The starting design is a nanobody (VHH) whose three CDR loops rest against a largely helical patch of 4387_t:CDS:1, a protein from Glomeromycetes fungi. The target sequence may be a single domain of that protein.

Target: MPKQSATPSNNVYDTQNEKIELFFKSLKNKPIVEQKQKLGDRLFPKVKTADKNLRMKIQANKITIIFLEINDLHELAHSMNDPDIFKVKFEAAVTKITAAK

Starting nanobody: QVQLVESGGGSVQAGGSLRLSCAASGSTFDIVIMGWFRQAPGKEREGVAALNSLFGTTYYANSVKGRFTVSLDNAKNTVYLQMNSLKPEDTALYYCAALERFDISRFKPENVDYWGQGTQVTVSA

Predicted starting complex, target first:
């Protein structure tokens, strides 16, 4: 009898999306302040890198707070790894800080 | 390049009070959490109290709740530890710590980005 052909599934992108959903599910039952702290802790390094690369000289912690204020947290958790969406959100956050001055 | 400088340590009798100060200087732009650890002789360094400057959330070790208060002067980049009702078991070297972390639950020695040199607190019976 011929041996069954084994074609292993190697979909790292499904694993990444599953990790994001597990992370968000771990947040849903927590106070909103704790949700923002934990998501902000993941977001802050990305904001620091973007701020440094664009030489904005705006405090990255202030930009990160605005990210957490103006976006749905579930949507934000998924969109952080999309460079085009992240850039749009980063520019929106910076605009809000500079307009408030 | 962040430098943390502690002051306010000393000797006091049990039941007394001390106030520690820690001034941060240099590139303090990304510091979010500041607070205090302590290390008694022969023991591991342990978290005492911390404050997240953005959310106003705090951490206190169970052994110091109700006796110690952490506070921050943002204009001076200075964190304080008011220590009341001091006990001999509070005797330790107290270290200022600063973290570039958003989550106060990250206040653990392995996550500290900047350490002070330490200030001694001695509480005699």
């Amino acid at each position: 009898m011929p041996k069954q052909s084994a074609t292993p599934s190697n979909n790292v992108y499904d694993t990444q999306n599953e990790k994001i959903e597990l992370f968000f599910k771990s947040l849903k039952n927590k106070p909103i302040v704790e949700q923002k702290q934990k998501l902000g802790d993941r977001l802050f390094p990305k904001v620091k890198t973007a701020d440094k690369n664009l030489r904005m000289k705006i405090q990255a912690n202030k930009i990160t707070i605005i990210f957490l204020e103006i976006n749905d947290l579930h949507e934000l958790a998924h969109s952080m790894n999309d460079p085009d969406i992240f850039k749009v959100k980063f520019e929106a956050a910076v605009t809000k800080i500079t307009a408030a001055k | 390049q962040v430098q943390l400088v502690e002051s306010g340590g000393g000797s006091v009798q049990a039941g007394g009070s001390l106030r520690l100060s820690c001034a941060a200087s240099g590139s303090t732009f990304d510091i979010v959490i500041m607070g205090w650890f302590r290390q008694a002789p022969g023991k591991e360094r342990e978290g005492v109290a911390a404050l997240n400057s953005l959310f106003g959330t705090t951490y206190y070790a169970n052994s110091v709740k109700g006796r110690f208060t952490v506070s921050l002067d943002n204009a001076k980049n200075t964190v304080y530890l008011q220590m009341n009702s001091l006990k001999p078991e509070d005797t330790a070297l107290y270290y200022c710590a600063a973290l570039e972390r958003f989550d106060i639950s990250r206040f653990k020695p392995e996550n500290v980005d900047y350490w002070g040199q330490g200030t001694q607190v001695t509480v005699s019976a």

Numbering runs sequentially along each chain, not by an antibody scheme. CDR1 lies against the target's Phe44, Lys48, Ile58 and Gln59, CDR2 reaches its Gln37 and Ile65, and CDR3 gathers around its Asp41. Every structure and outcome here comes from prediction rather than laboratory measurement. Each step edits the incumbent, the best design so far, and is compared with it.

## Step 1: CDR1 and CDR3

What do F29I, D30M and F102V do together? They are predicted to be deleterious. The binder's Phe102 touches the target's Gly40, Asp41, Phe44, Asn61, Thr64, Ile65 and Leu68, while the smaller valine reaches only Gly40, Asp41 and Phe44, keeping the backbone hydrogen bond to Asp41. In CDR1, Ile29 loses the target's Ile58, and Met30 trades its Phe44 for Ala60. The lost ring is a plausible cause, though not an isolated one. The starting design stays.

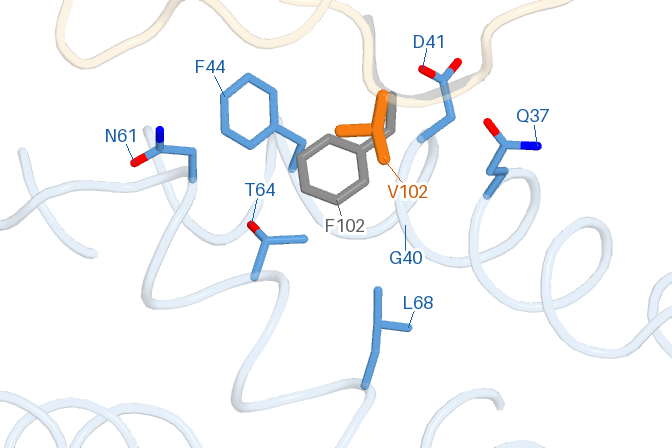
F102V, with the old side chain gray, the new one orange and target residues, including Gly40, Asp41 and Phe44, blue. In every panel, a dashed line is a polar contact in that particular model; the description keeps to bonds found in a majority of the models.

## Step 2: CDR1 and CDR2

How do D30M, F55K and T57R fare? The set is predicted to be strongly deleterious and is dropped. It has no reliable pose, so only the old contacts offer clues. The binder's Phe55 lies against the target's Val33, Lys36, Gln37 and Ile65, and its Thr57 hydrogen-bonds to Gln37. Long positive side chains probably suit this partly greasy surface poorly, especially beside the target's Lys36.

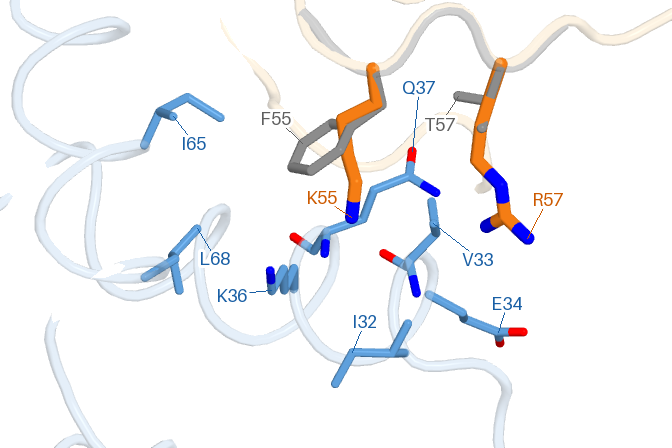
F55K and T57R laid onto the earlier design's pose, near the target's Val33, Lys36, Gln37 and Ile65.

## Step 3: All three loops

What follows from F29D, F55H and R106N? The result is predicted to be strongly deleterious, with no dependable placement, and the incumbent stands. Histidine offers the target's Val33 and Ile65 a smaller, more polar ring, while asparagine cannot reproduce the salt bridge from the binder's Arg106 to the target's Asp41. Either could matter, as could the new charge in CDR1.

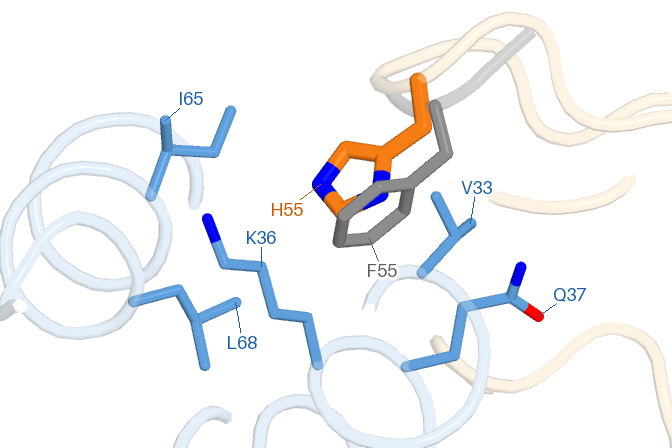
F55H with the target's Val33, Lys36, Gln37, Ile65 and Leu68.

## Step 4: Positions 29, 30, 57 and 102

What about F29Y, D30E, T57A and F102N? This combination is predicted to be strongly deleterious and is set aside, its pose uncertain. The CDR1 edits are chemically mild, but Ala57 lacks a hydroxyl for the target's Gln37, and Asn102 puts a small polar group where a ring met the target's Phe44, Ile65 and Leu68.

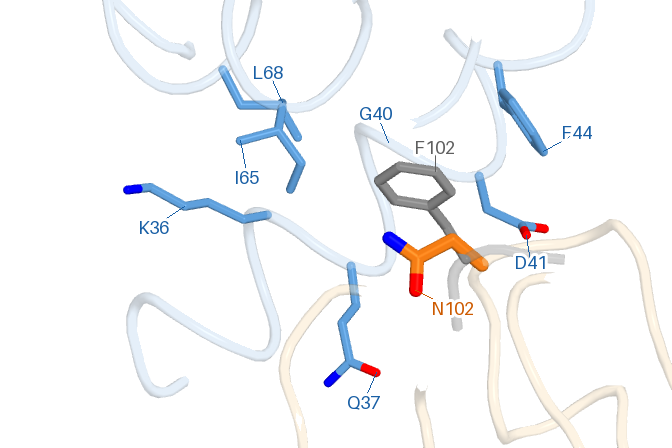
F102N laid onto the earlier design's pose, with the target's Phe44, Ile65 and Leu68.

## Step 5: CDR2 and CDR3

Where do F55N, T57R, R101S and F102G lead? They are predicted to be strongly deleterious, leaving no credible pose and the same incumbent. The binder gives up both phenylalanines that touch the target's Ile65, along with the arginine at 101 that rests on its Asp41. The loss of so much nonpolar surface is a likely explanation.

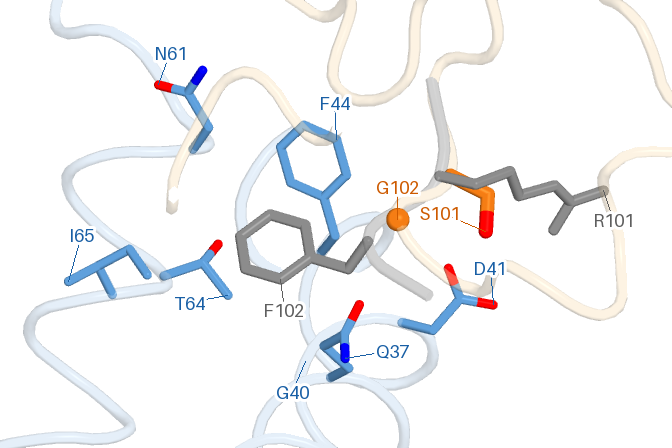
F102G and R101S laid onto the earlier design's pose, near the target's Asp41, Phe44 and Ile65.

## Step 6: Within CDR3

How does the design respond to R101P, D103E and I104Y? The trio is predicted to be strongly deleterious and is discarded without a clear pose. In the incumbent, Asp103 forms a salt bridge with the target's Lys38, and the backbones of Asp103 and Ile104 hydrogen-bond to its Asp41 and Gln37, respectively. Glutamate preserves the charge, so altered reach or a loop reshaped by proline or tyrosine may be responsible.

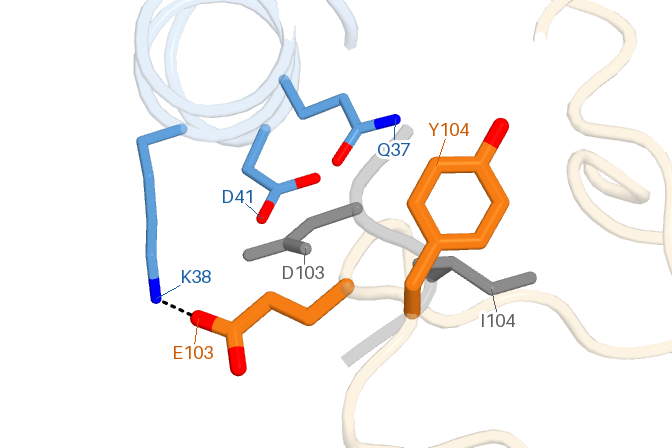
D103E and I104Y with the target's Gln37, Lys38 and Asp41.

## Step 7: Positions 29, 30, 55 and 103

What comes of F29M, D30L, F55L and D103Y? The outcome is predicted to be strongly deleterious, and the variant, which cannot be placed reliably, is dropped. Tyr103 has no charge to pair with the target's Lys38. Leu55 remains hydrophobic but may not cover the target's Val33 and Ile65 as a flat ring does.

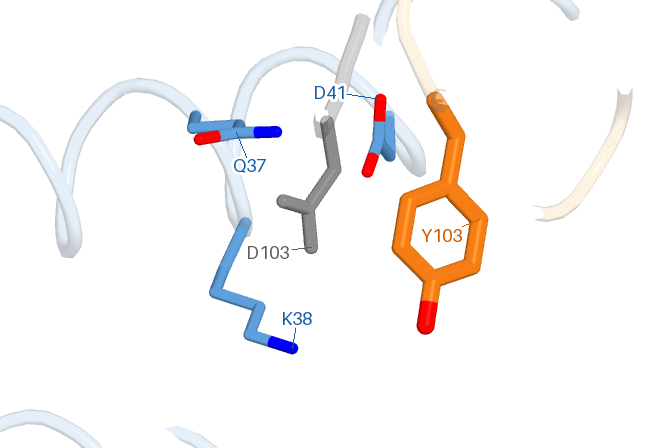
D103Y beside the target's Gln37, Lys38 and Asp41.

## Step 8: Positions 54, 55, 102 and 105

What happens with L54P, F55R, F102W and S105M? They are predicted to be strongly deleterious, with the binder's position unresolved, so none is kept. Proline may distort CDR2 where Leu54 meets the target's Asn61 and Ile65, and Arg55 brings charge to a partly nonpolar patch. Tryptophan is aromatic but could be too bulky for the space the binder's Phe102 occupies.

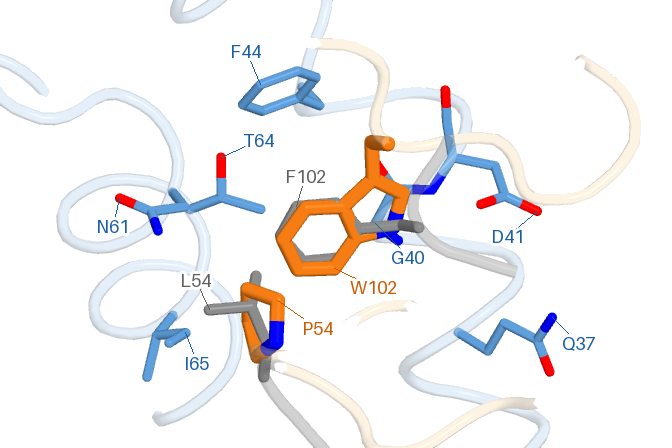
F102W and L54P with the target's Phe44, Asn61, Thr64 and Ile65.

## Step 9: Positions 29, 30, 52 and 105

How do F29E, D30T, N52D and S105G compare with the incumbent? The group is predicted to be strongly deleterious and is not retained. No trustworthy pose emerges. The edits change the binder's contacts with the target's Ile58, Gln59, Phe44 and Lys48, and put a charge on its residue 52, which hydrogen-bonds to the target's Gln37. These contacts do not single out a cause.

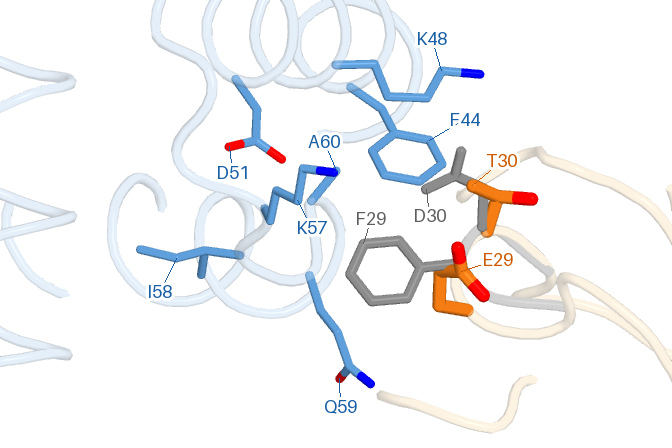
F29E and D30T near the target's Phe44, Lys48, Ile58 and Gln59.

## Step 10: Positions 29, 54, 102 and 103

What is the effect of F29Q, L54H, F102W and D103R? It is predicted to be strongly deleterious, with no settled pose, and the starting design remains. Arg103 reverses the charge facing the target's Lys38, probably turning attraction into repulsion. His54 is more polar than the leucine beside the target's Ile65, and Trp102 may again crowd its site.

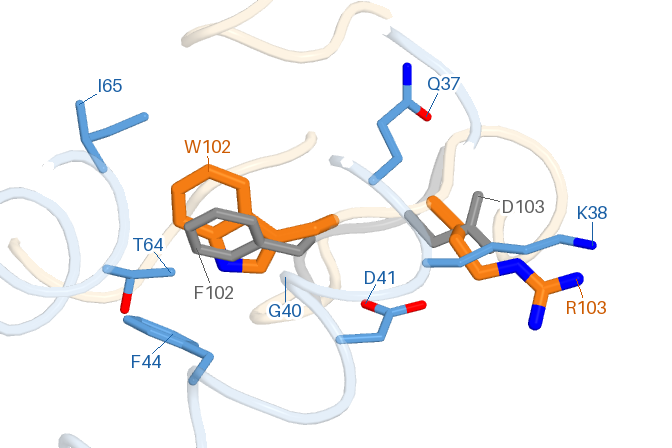
F102W and D103R with the target's Lys38, Asp41, Phe44 and Ile65.

## Step 11: Positions 30, 54, 57 and 105

What do D30N, L54F, T57S and S105R bring? They are predicted to be beneficial, and all are carried into a new incumbent. Where Ser105 only grazed the target's Lys38, Arg105 forms a salt bridge with its Glu34 and a hydrogen bond to its Gln37. Phe54 adds the target's Lys62 to Asn61 and Ile65, Ser57 keeps the bond to Gln37, and Asn30 keeps Phe44 while leaving Lys48.

Elsewhere, the binder's Ile31 gains a backbone hydrogen bond to the target's Asn61, its Asn52 loses the bond to Gln37, and its Asp103 sits near the like-charged Asp41. The new charge pair and broader ring plausibly outweigh the costs, but no edit is tested alone.

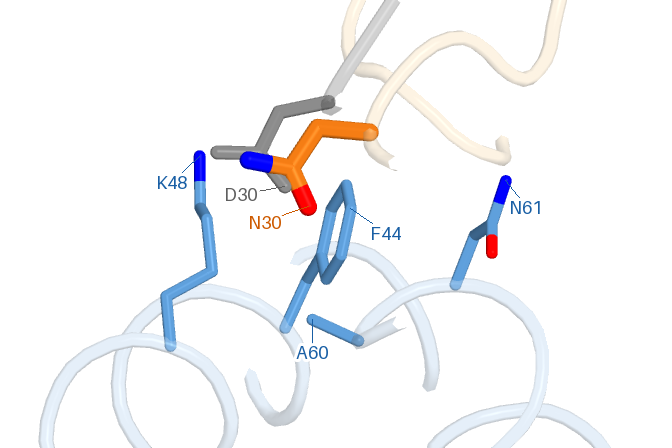
D30N with the target's Phe44, Lys48, Ala60 and Asn61.

## Step 12: Positions 28, 29 and 101

What about adding T28D, F29H and R101F? These edits are predicted to be beneficial, and the variant becomes the incumbent. Asp28 brushes the target's Lys57 and Gln59, where threonine made no steady contact. Phe29 lay against the target's Gln59 with a backbone hydrogen bond to Asn61, whereas His29 makes its backbone bond to Gln59. The binder's Asn30 now touches the target's Ala60 and hydrogen-bonds to the backbone of Ala60 and Asn61. Phe101 rests on the target's Asp41, as arginine did. A better-seated CDR1 may explain the gain.

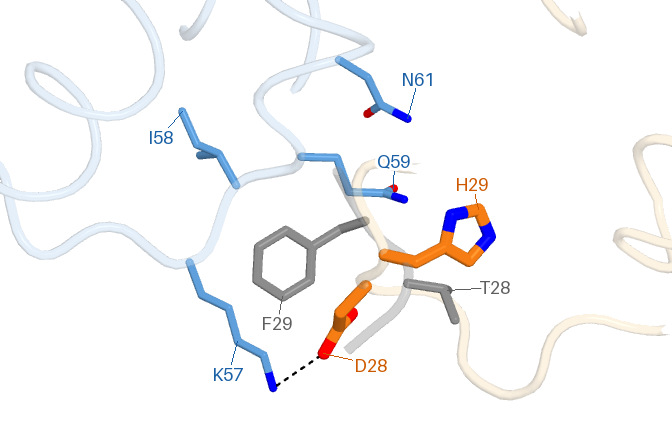
F29H and T28D beside the target's Lys57, Ile58, Gln59 and Asn61.

## Step 13: Positions 54, 100 and 103

How do F54Y, E100K and D103S turn out? They are predicted to be strongly deleterious, give no convincing pose and are dropped. The binder's Glu100 and Asp103 pair with the target's Lys48 and Lys38, respectively. Removing both acids and facing Lys48 with another lysine probably matters more than the hydroxyl added at binder position 54.

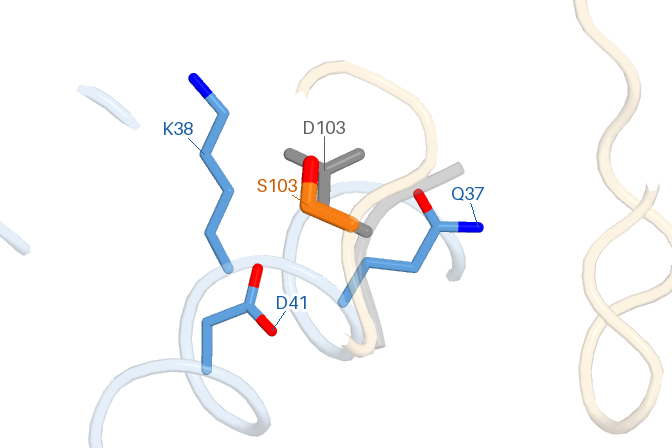
D103S with the target's Gln37, Lys38 and Asp41.

## Step 14: Positions 28, 29, 30 and 106

What results from D28T, H29S, N30D and R106L? The set is predicted to be strongly deleterious, with its placement in doubt, and the incumbent holds. The CDR1 edits alter the stretch that hydrogen-bonds to the target's Gln59, Ala60 and Asn61. Leu106 cannot form the salt bridge to the target's Asp41, a loss shared with step 3.

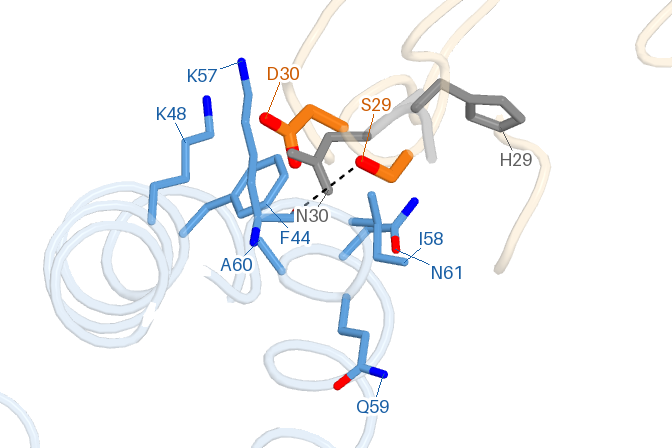
N30D and H29S near the target's Gln59, Ala60 and Asn61.

## Step 15: Positions 30, 101 and 105

What if N30D, F101R and R105S restore three starting residues? The reversal is predicted to be deleterious and is not kept. Ser105 gives up the target's Glu34 and Gln37 for a faint touch on Lys38, and Arg101 only skims its Asp41 and Phe44. The binder's Val32 also loses the target's Phe44, and its Phe54 loses Lys62. Asp30 preserves the hydrogen bonds to the target's backbone, which suggests that the cost lies mainly in CDR3.

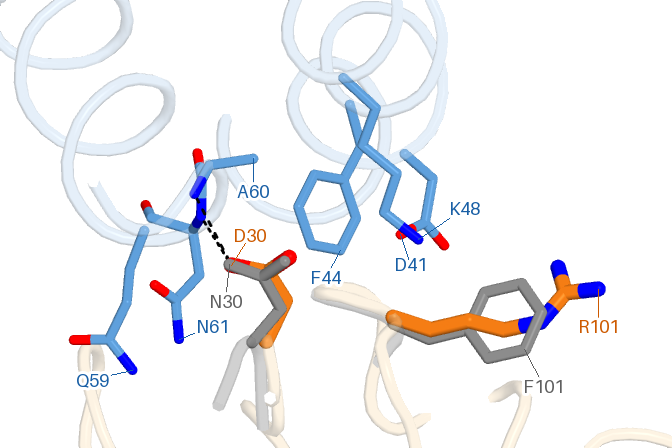
N30D and F101R with the target's Asp41, Phe44, Ala60 and Asn61.

## Step 16: Positions 32, 55, 102 and 105

How does the design take V32A, F55D, F102S and R105Y? The edits are predicted to be strongly deleterious and are rejected, with no firm pose. Ala32 offers less surface to the target's Phe44, Asp55 and Ser102 replace the rings covering its Ile65 and Leu68, and Tyr105 cannot form a salt bridge with its Glu34. These losses probably compound.

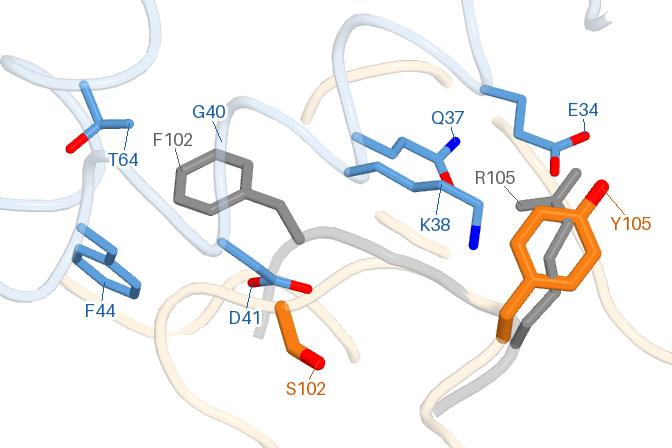
F102S and R105Y laid onto the earlier design's pose, near the target's Glu34, Gln37, Asp41 and Phe44.

## What the target wants

The best design overall comes from step 12 and carries T28D, F29H, D30N, L54F, T57S, R101F and S105R. It is predicted to be a large improvement on the start, though its modelled interface is only moderately certain.

Final nanobody: QVQLVESGGGSVQAGGSLRLSCAASGSDHNIVIMGWFRQAPGKEREGVAALNSFFGSTYYANSVKGRFTVSLDNAKNTVYLQMNSLKPEDTALYYCAALEFFDIRRFKPENVDYWGQGTQVTVSA

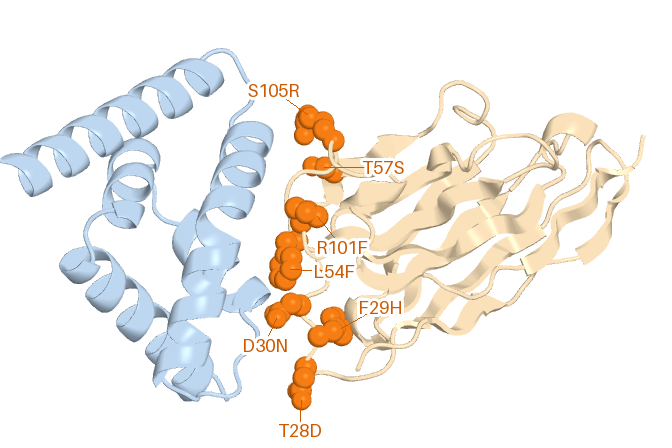
The whole final complex, with the target pale blue, the binder pale orange and side chains that differ from the start as orange spheres.

The predictions favor phenylalanines at binder positions 55 and 102, covering the target's helical surface around Val33, Gly40, Phe44, Ile65 and Leu68, with another at 54 beside them. Around this core they favor matched charges: the binder's Glu100 with the target's Lys48, Asp103 with Lys38, Arg105 with Glu34 and Arg106 with Asp41. They also favor a small hydroxyl side chain at binder position 57 for the target's Gln37, and a CDR1 that hydrogen-bonds along the target's Gln59 to Asn61, with asparagine or aspartate at 30.

The changes to avoid are replacing the binder's Phe55 or Phe102, even with another ring, and removing or reversing its paired charges. Every variant that does so is predicted to fare worse, although the edits always come in groups, so each position's share remains an inference.